The target is a Cupin 2 conserved barrel domain-containing protein from Hyphomicrobiales.

Target sequence: MTKLRETISVSMTKILSFFTRDRDELMKQPMFTPFKVIDGVFVGGIVMVKDTDWEMHPSGDETLTLLSGRIDIVFLEGGREVTSSLHPSQSCIVPKGVWHRQVVLAESKLIFQTYGTDTQHRKYQPQA

Starting minibinder sequence: MSKEDLLEKLILALIFVLGKLAYVKEAFKKSGDEKGAKKVEEAMKKVAKAIMSLIKELEKEAKQ

Predicted starting complex, target first:
Amino acid sequence: MTKLRETISVSMTKILSFFTRDRDELMKQPMFTPFKVIDGVFVGGIVMVKDTDWEMHPSGDETLTLLSGRIDIVFLEGGREVTSSLHPSQSCIVPKGVWHRQVVLAESKLIFQTYGTDTQHRKYQPQA
Amino acid sequence: MSKEDLLEKLILALIFVLGKLAYVKEAFKKSGDEKGAKKVEEAMKKVAKAIMSLIKELEKEAKQ
Repeated sequence: MTKLRETISVSMTKILSFFTRDRDELMKQPMFTPFKVIDGVFVGGIVMVKDTDWEMHPSGDETLTLLSGRIDIVFLEGGREVTSSLHPSQSCIVPKGVWHRQVVLAESKLIFQTYGTDTQHRKYQPQA
Repeated sequence: MSKEDLLEKLILALIFVLGKLAYVKEAFKKSGDEKGAKKVEEAMKKVAKAIMSLIKELEKEAKQ
């Protein structure tokens, strides 16, 4: 007979790993931990320790929920930078097609919910 | 269905609720109803805390 614990879903293992392991163990893995894909939505966690370049999700919105730390999310809207501050227990939506970057003010742990694929990247040039 | 399976389903469901509440919060903000947006944000804080509590429960069940 299959052991119940050994047949527990991959998503459960990843959820437990993300929430119970310390930062050093998490940083030995890819930048994010996908928990599960449900109806085309990637649900996962991410540890952030440094500012990001510009990203854009052409396939759908992304919802970010901050669990710990401090992030400013900077959006490009109409050629202007608009900043939204994110504190623990707060969420924000990164709209489909909107370029954004994250400014990491303190080491942070987030949950993300992101539609699919084809994320685009653009290098941040602070003196442009 | 094991207790662990049910806890996982509950945790994932609450994460999706956070996602939907984020959209509702933005709708209140866009309509100019900042009091409504604040109420949604407070609800989201409670959901986030529940997720953390359920994860501790899941960890406990997985060790048995």

All structures and outcomes described here are predictions from a model, and none has been measured in an experiment.

The first design makes the replacement Ala62Leu, near the end of the binder's second helix, where the alanine only grazes the target's Leu16. By the score, it is about level with its parent, the best design so far, and the alanine stays. The leucine reaches Ile8 in a target loop, and elsewhere binder Ile15 picks up target Phe35. Added hydrophobic contact is evidently not always enough to make a difference.

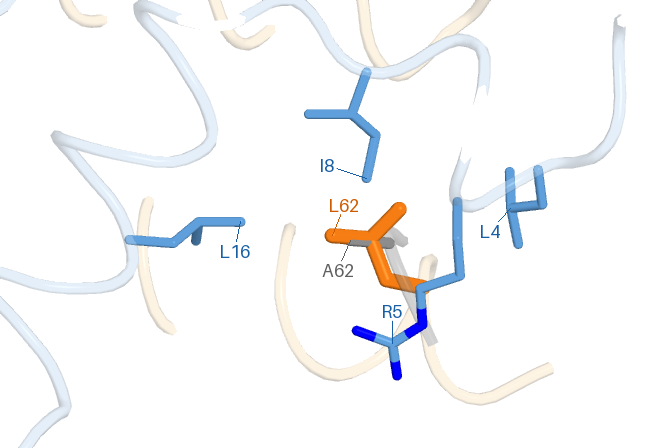
Ala62Leu is shown near target Ile8 and Leu16, with the old side chain gray, the new one orange and target residues blue. The close-ups each come from a single predicted structure, whose polar contacts are dashed; the discussion ignores those that don't recur across predictions.

Leu12Ile alters a residue of the first helix that rests against the target's Ile15 and Ile38. Predicted binding is essentially unchanged, so the parent stands. The isoleucine retains target Ile15 but lets go of Ile38. Moving the branch closer to the backbone preserves the side chain's size and hydrophobicity, which may be why the exchange is tolerated.

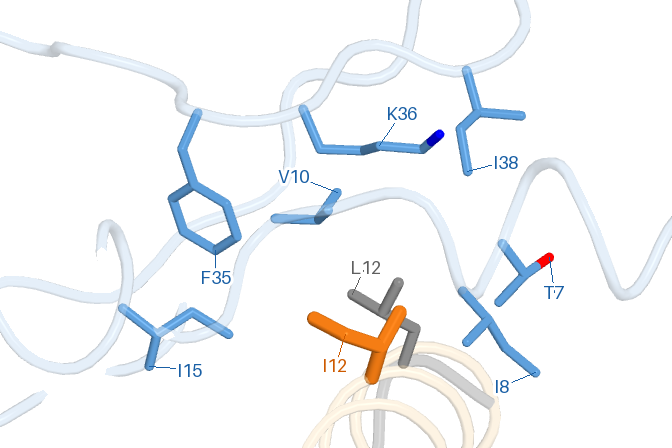
Leu12Ile is shown among target residues including Ile15, Phe35, Lys36 and Ile38.

Gln64Asp changes the binder's C-terminal residue, which has no lasting contact with the target. The design is neither superior nor inferior by the score and is set aside. The aspartate also finds no steady partner, as might be expected of a loose chain end. Farther away, binder Leu12 gains target Lys36 and binder Ile15 gains target Phe35, while binder Leu58 loses target Leu16. Such contacts can apparently come and go with little net effect.

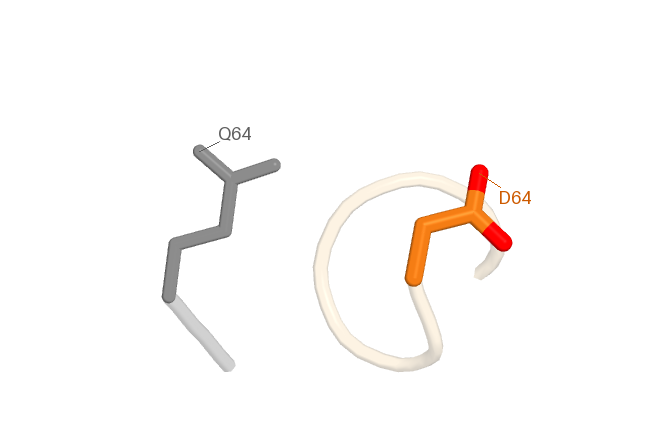
Gln64Asp is shown with the old binder laid onto the new pose and no target residue near enough to draw.

In Glu26Val, the residue replaced is a glutamate of the first helix that brushes the target's Ile93. The replacement is predicted neither to improve nor to impair binding, and it is not kept. Valine makes the same glancing contact. Although a hydrophobic side chain suits an isoleucine neighbor, this position probably lies too far out to benefit.

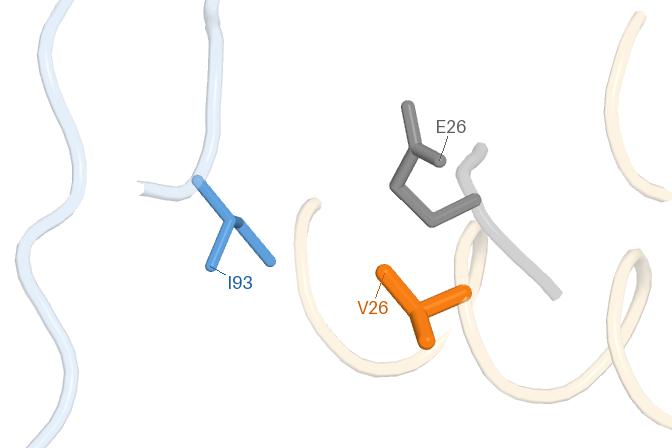
Glu26Val is shown beside target Ile93.

Leu18Lys/Ala62Asn changes both helices at once. Binder Leu18 lies against Thr65 on a target strand, and binder Ala62 lightly touches target Leu16. This design is inferior by the score, and both replacements are dropped. The model cannot place the binder with confidence, so there are no new contacts to interpret. Burying a lysine's charge against the strand could be costly, as could putting a polar asparagine beside a leucine, but the two effects cannot be separated here.

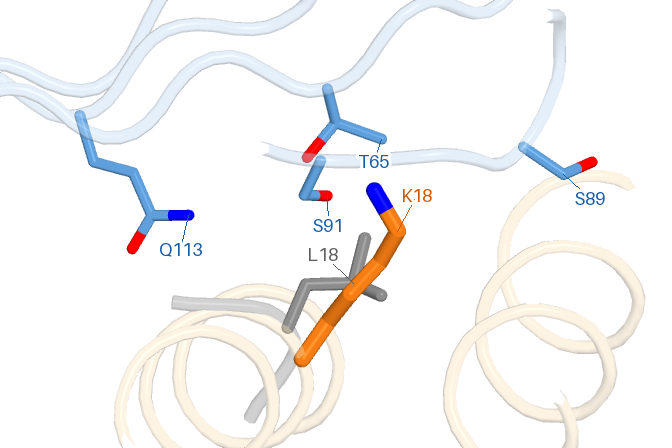
Leu18Lys is shown with the variant laid onto the earlier design's pose, near target Thr65, Ser89, Ser91 and Gln113.

Ala62Val returns to the alanine at the edge of target Leu16. It is predicted to improve binding, and this design becomes the parent. Valine settles against both Ile8 and Leu16 of the target, whereas leucine engaged only Ile8. The likely advantage is a hydrophobic side chain that fits between the two, linking a target loop and the neighboring helix.

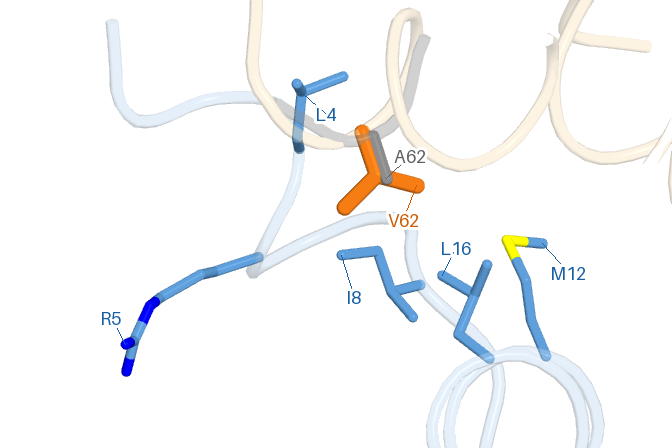
Ala62Val is shown with target Ile8, Met12 and Leu16.

Lys45Arg replaces a lysine of the second helix that leans on the target's Ser89. The score hardly moves, and the parent keeps its lysine. Arginine meets the same serine, while binder Glu59 loses touch with target Thr20. Both side chains are long and positively charged, and they seem to do much the same job here.

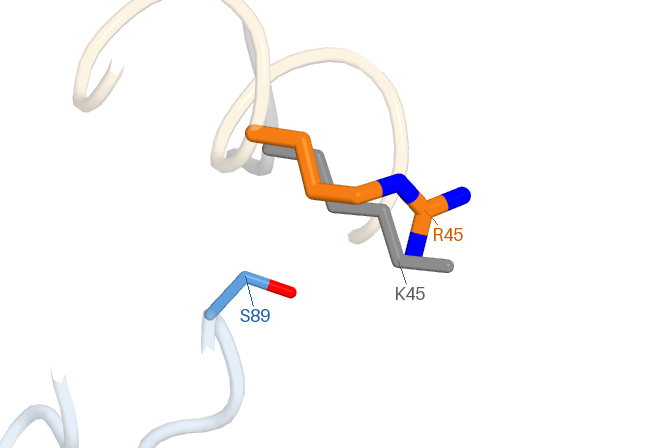
Lys45Arg is shown next to target Ser89.

Leu18Met acts on a leucine that, in the present parent, only skims target Thr65. The design is superior by the score, so Met18 is carried forward alongside Val62. Methionine lies against both Thr65 and Ile111 of the target. Its flexible, unbranched chain probably follows the surface of these strands better than leucine does, without bringing in a charge. The surroundings adjust too: binder Leu12 gains target Phe35, and binder Tyr23 gains target Thr63 and Tyr115. Meanwhile, binder Ala22 leaves target Ile93, and binder Glu41 loses its hydrogen bond to target Gln90.

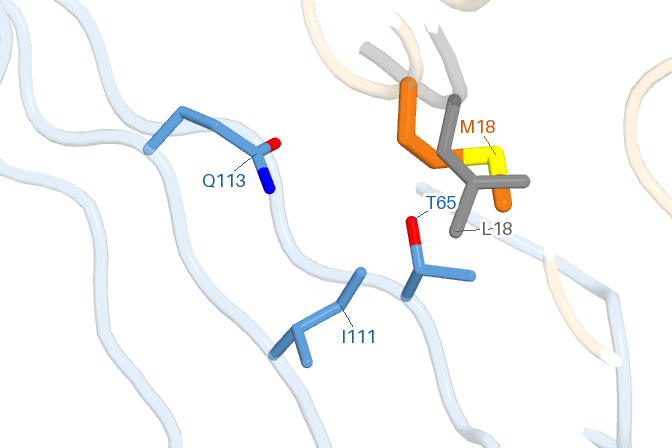
Leu18Met is shown with target Thr65, Ile111 and Gln113.

Glu8Lys reverses a charge on the first helix. The glutamate forms hydrogen bonds with the target's Ser9, Ser11 and the backbone of Met12, and it also rests against that methionine. The replacement is predicted to impair binding severely and is discarded. No reliable placement of the binder emerges. A carboxylate is well suited to accepting hydrogen bonds from hydroxyls and from the exposed backbone amides at the start of a helix. Lysine cannot accept them, so the binder probably loses an anchor.

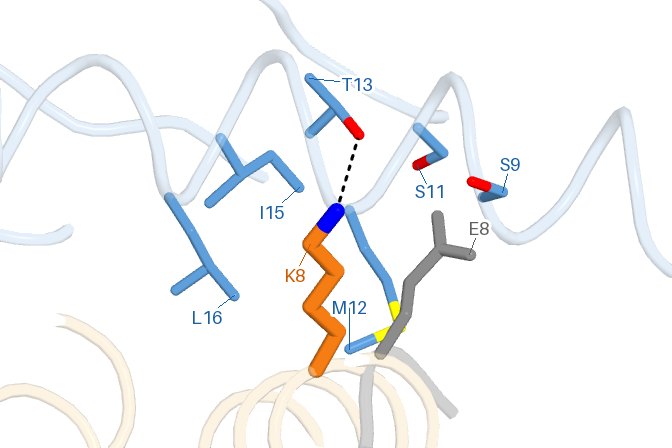
Glu8Lys is shown near target Ser9, Ser11 and Met12.

Gly19Asn adds a side chain where the binder's first helix just brushes target Thr63, Gln113 and Tyr115. By the score, the result is far inferior, and glycine remains. Asparagine forms a hydrogen bond with Thr63 and presses on Gln113, and binder Ala22 regains target Ile93. However, binder Ile15, Phe16 and Met18 lose their respective contacts with target Phe35, Val41 and Ile111. The added bulk may hold the helix off the strands, costing more than the new hydrogen bond returns.

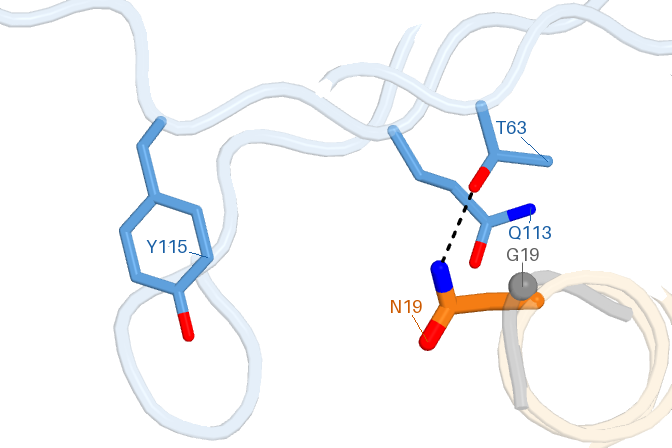
Gly19Asn is shown facing target Thr63, Gln113 and Tyr115.

Leu58Phe replaces a leucine of the second helix that nestles against Met12 and Leu16 on the target's helix. Predicted binding is strongly impaired, and the parent is retained. Phenylalanine holds only Leu16, and the binder shifts on the target. Binder Glu4 comes away from target Met12, and binder Leu12 from target Ile15 and Phe35. The rigid ring seems too bulky for the leucine's space, disturbing even the binder's other helix.

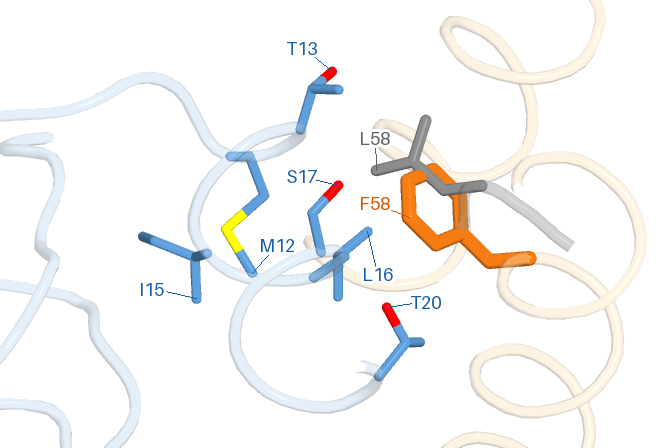
Leu58Phe is shown with target Met12, Ile15, Leu16 and Thr20.

Ala48Val enlarges a residue of the second helix that makes faint contact with target Leu67. This design is superior by the score and becomes the parent. Valine sits against target Ser89. Binder Leu12 gains target Ile38, binder Ala22 meets target Ser91, and a backbone hydrogen bond links binder Met18 with that same serine. In exchange, binder Leu12 gives up target Phe35 and Lys36, and binder Ile15 also leaves Phe35. A little extra bulk plausibly fills a gap and seats the binder better along the strand bearing Ser89 and Ser91.

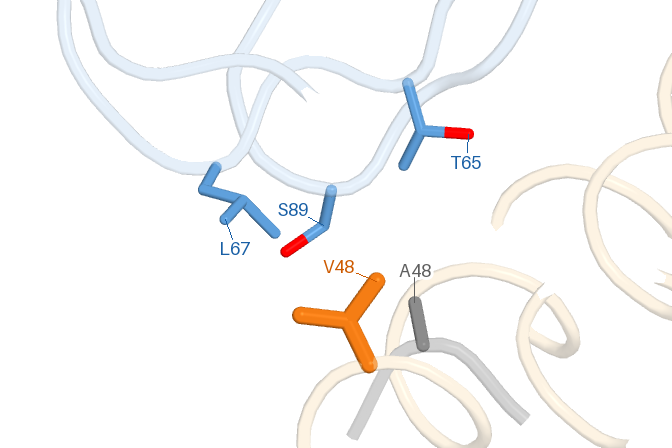
Ala48Val is shown beside target Thr65, Leu67 and Ser89.

Phe16Pro changes a residue of the first helix whose ring covers the target's Ile38, Val41 and Val43. It is predicted to impair binding greatly and is not adopted. Proline only grazes target Val43 and Gln113, and the binder moves. In the new position, binder Ile15 and Met18 reach target Val43 and Ile111 respectively, and binder Gly19 has a backbone hydrogen bond to target Gln113. However, binder Glu4, Glu8 and Leu12 lose their respective links to target Met12, Ser11 and Ile15. Removing the ring probably uncovers a hydrophobic patch, and proline, which lacks a backbone amide hydrogen, may also distort the helix.

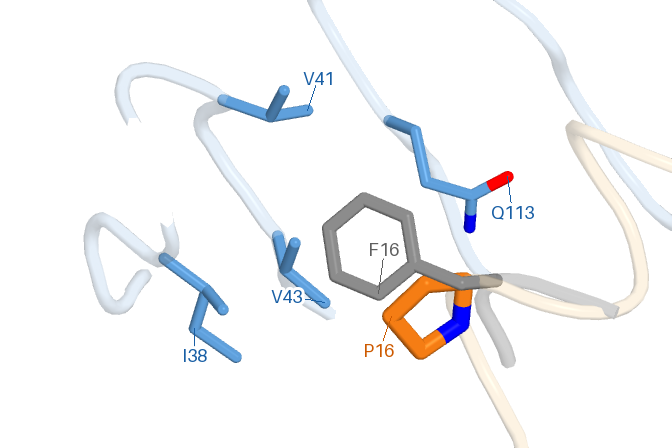
Phe16Pro is shown with target Ile38, Val41, Val43 and Gln113.

Glu4Ala/Met52Tyr alters two residues facing the target's helix: binder Glu4 touches target Met12, and binder Met52 touches target Phe19. Together they are predicted to improve binding, and both pass into the parent. Each new residue keeps the same partner, so the contacts do not explain the gain. Tyrosine may offer Phe19 a favorable aromatic surface, and alanine may suit the helix and its nonpolar neighbor, but neither replacement is tested alone.

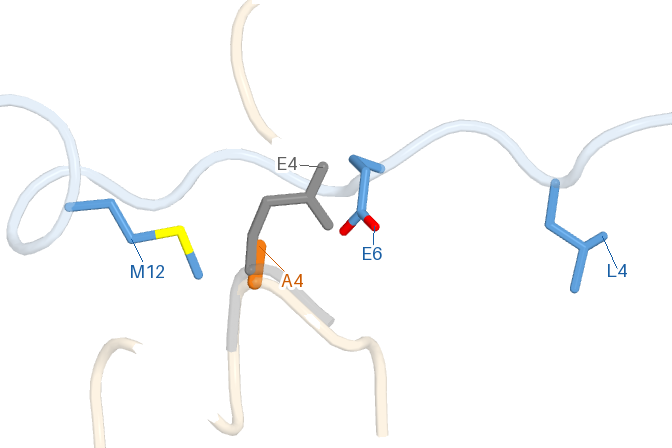
Glu4Ala is shown near target Leu4, Glu6 and Met12.

Gly19Leu puts a hydrophobic side chain on the glycine that now lies just within reach of target Thr63, Ile93 and Gln113. The design is far inferior by the score and is dropped. Leucine contacts Thr63, binder Leu12 gains target Lys36, and binder Glu41 recovers its hydrogen bond to target Gln90. Yet binder Phe16 loses target Ile38 and Val43, and binder Met18 loses target Thr65. Since polar asparagine and nonpolar leucine both disrupt their neighbors' packing, the likeliest problem is lack of room.

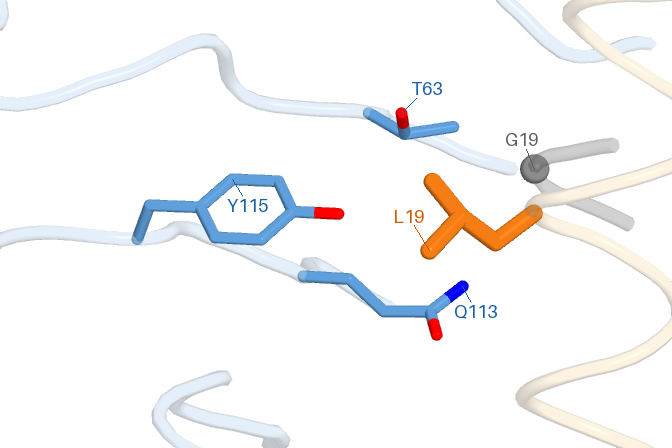
Gly19Leu is shown opposite target Thr63, Gln113 and Tyr115.

Tyr23Glu replaces a tyrosine of the first helix that forms a hydrogen bond with target Asp61 and lies against both Asp61 and Ile93. A large impairment of binding is predicted, so tyrosine stays. Glutamate keeps only the contact with Ile93. It lacks the ring and the hydroxyl donor, and its negative charge is probably repelled by the aspartate.

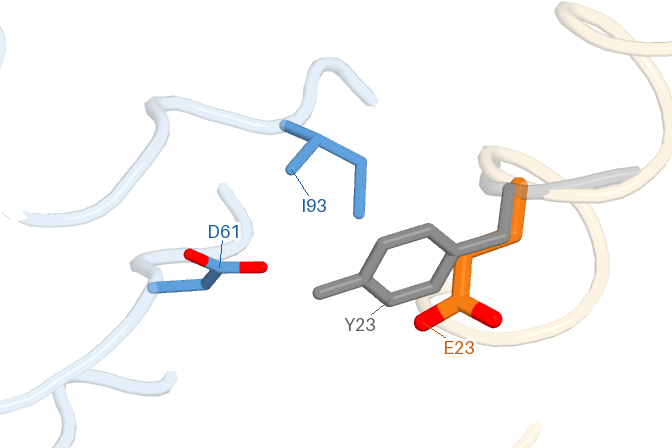
Tyr23Glu is shown with target Asp61 and Ile93.

Val62Met lengthens the side chain that spans target Ile8 and Leu16. The design is about equal to the parent by the score, and valine is kept. Methionine preserves both contacts and adds target Met12. This fits the idea that engaging Ile8 and Leu16 together is what counts here, with further reach adding little.

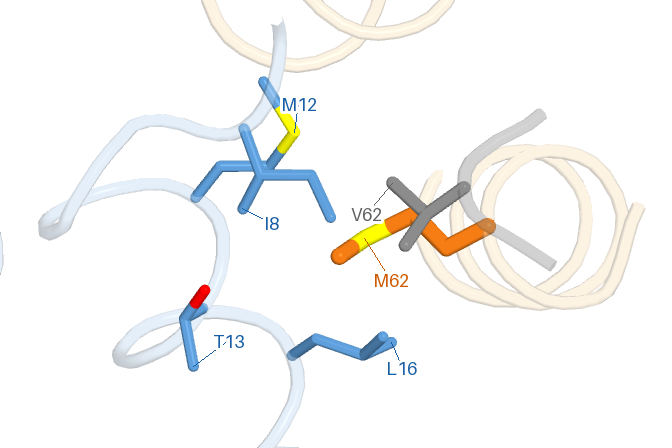
Val62Met is shown among target Ile8, Met12 and Leu16.

The best design overall carries Glu4Ala/Leu18Met/Ala48Val/Met52Tyr/Ala62Val. It is far superior to the starting design by the score, and its interface is predicted with confidence.

Final sequence: MSKADLLEKLILALIFVMGKLAYVKEAFKKSGDEKGAKKVEEAMKKVVKAIYSLIKELEKEVKQ

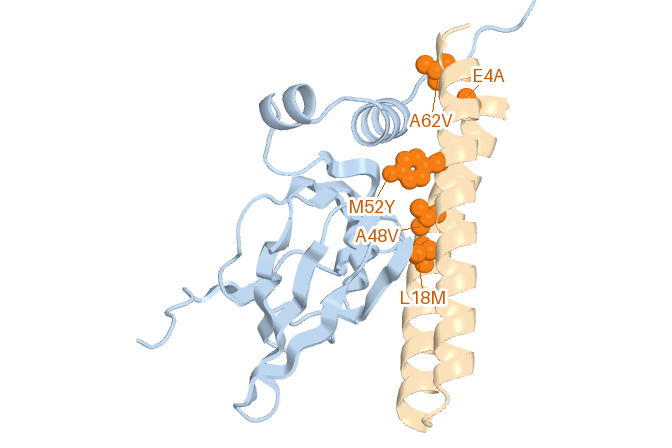
The whole final complex is shown with the target pale blue, the binder pale orange and the side chains that differ from the start as orange spheres.

The predictions favor a binder whose first helix lies close against the target's strands. That face uses hydrophobic side chains: leucine or isoleucine at position 12 by target Ile15, binder Ile15 against target Ile111 and Gln113, binder Phe16 over target Ile38, Val41 and Val43, and methionine at 18 by target Thr65 and Ser91. Glycine at 19 appears to permit the close approach. Polar anchors flank this patch, with binder Glu8 hydrogen-bonded to target Ser11 and binder Tyr23 to target Asp61.

On the second helix, the predictions favor moderately sized hydrophobic residues: valine at 48 against target Ser89, leucine at 58 against target Leu16, and valine or methionine at 62 across target Ile8 and Leu16. Binder Ile51, Tyr52 and Ile55 gather around target Phe19, although the tyrosine is supported only in combination with binder Ala4. The replacements tried at 26, 45 and 64 make little difference. The changes to avoid, according to the model, are a positive charge at 8, proline at 16, added bulk at 19, a negative charge at 23, an aromatic ring at 58, and the pairing of lysine at 18 with asparagine at 62.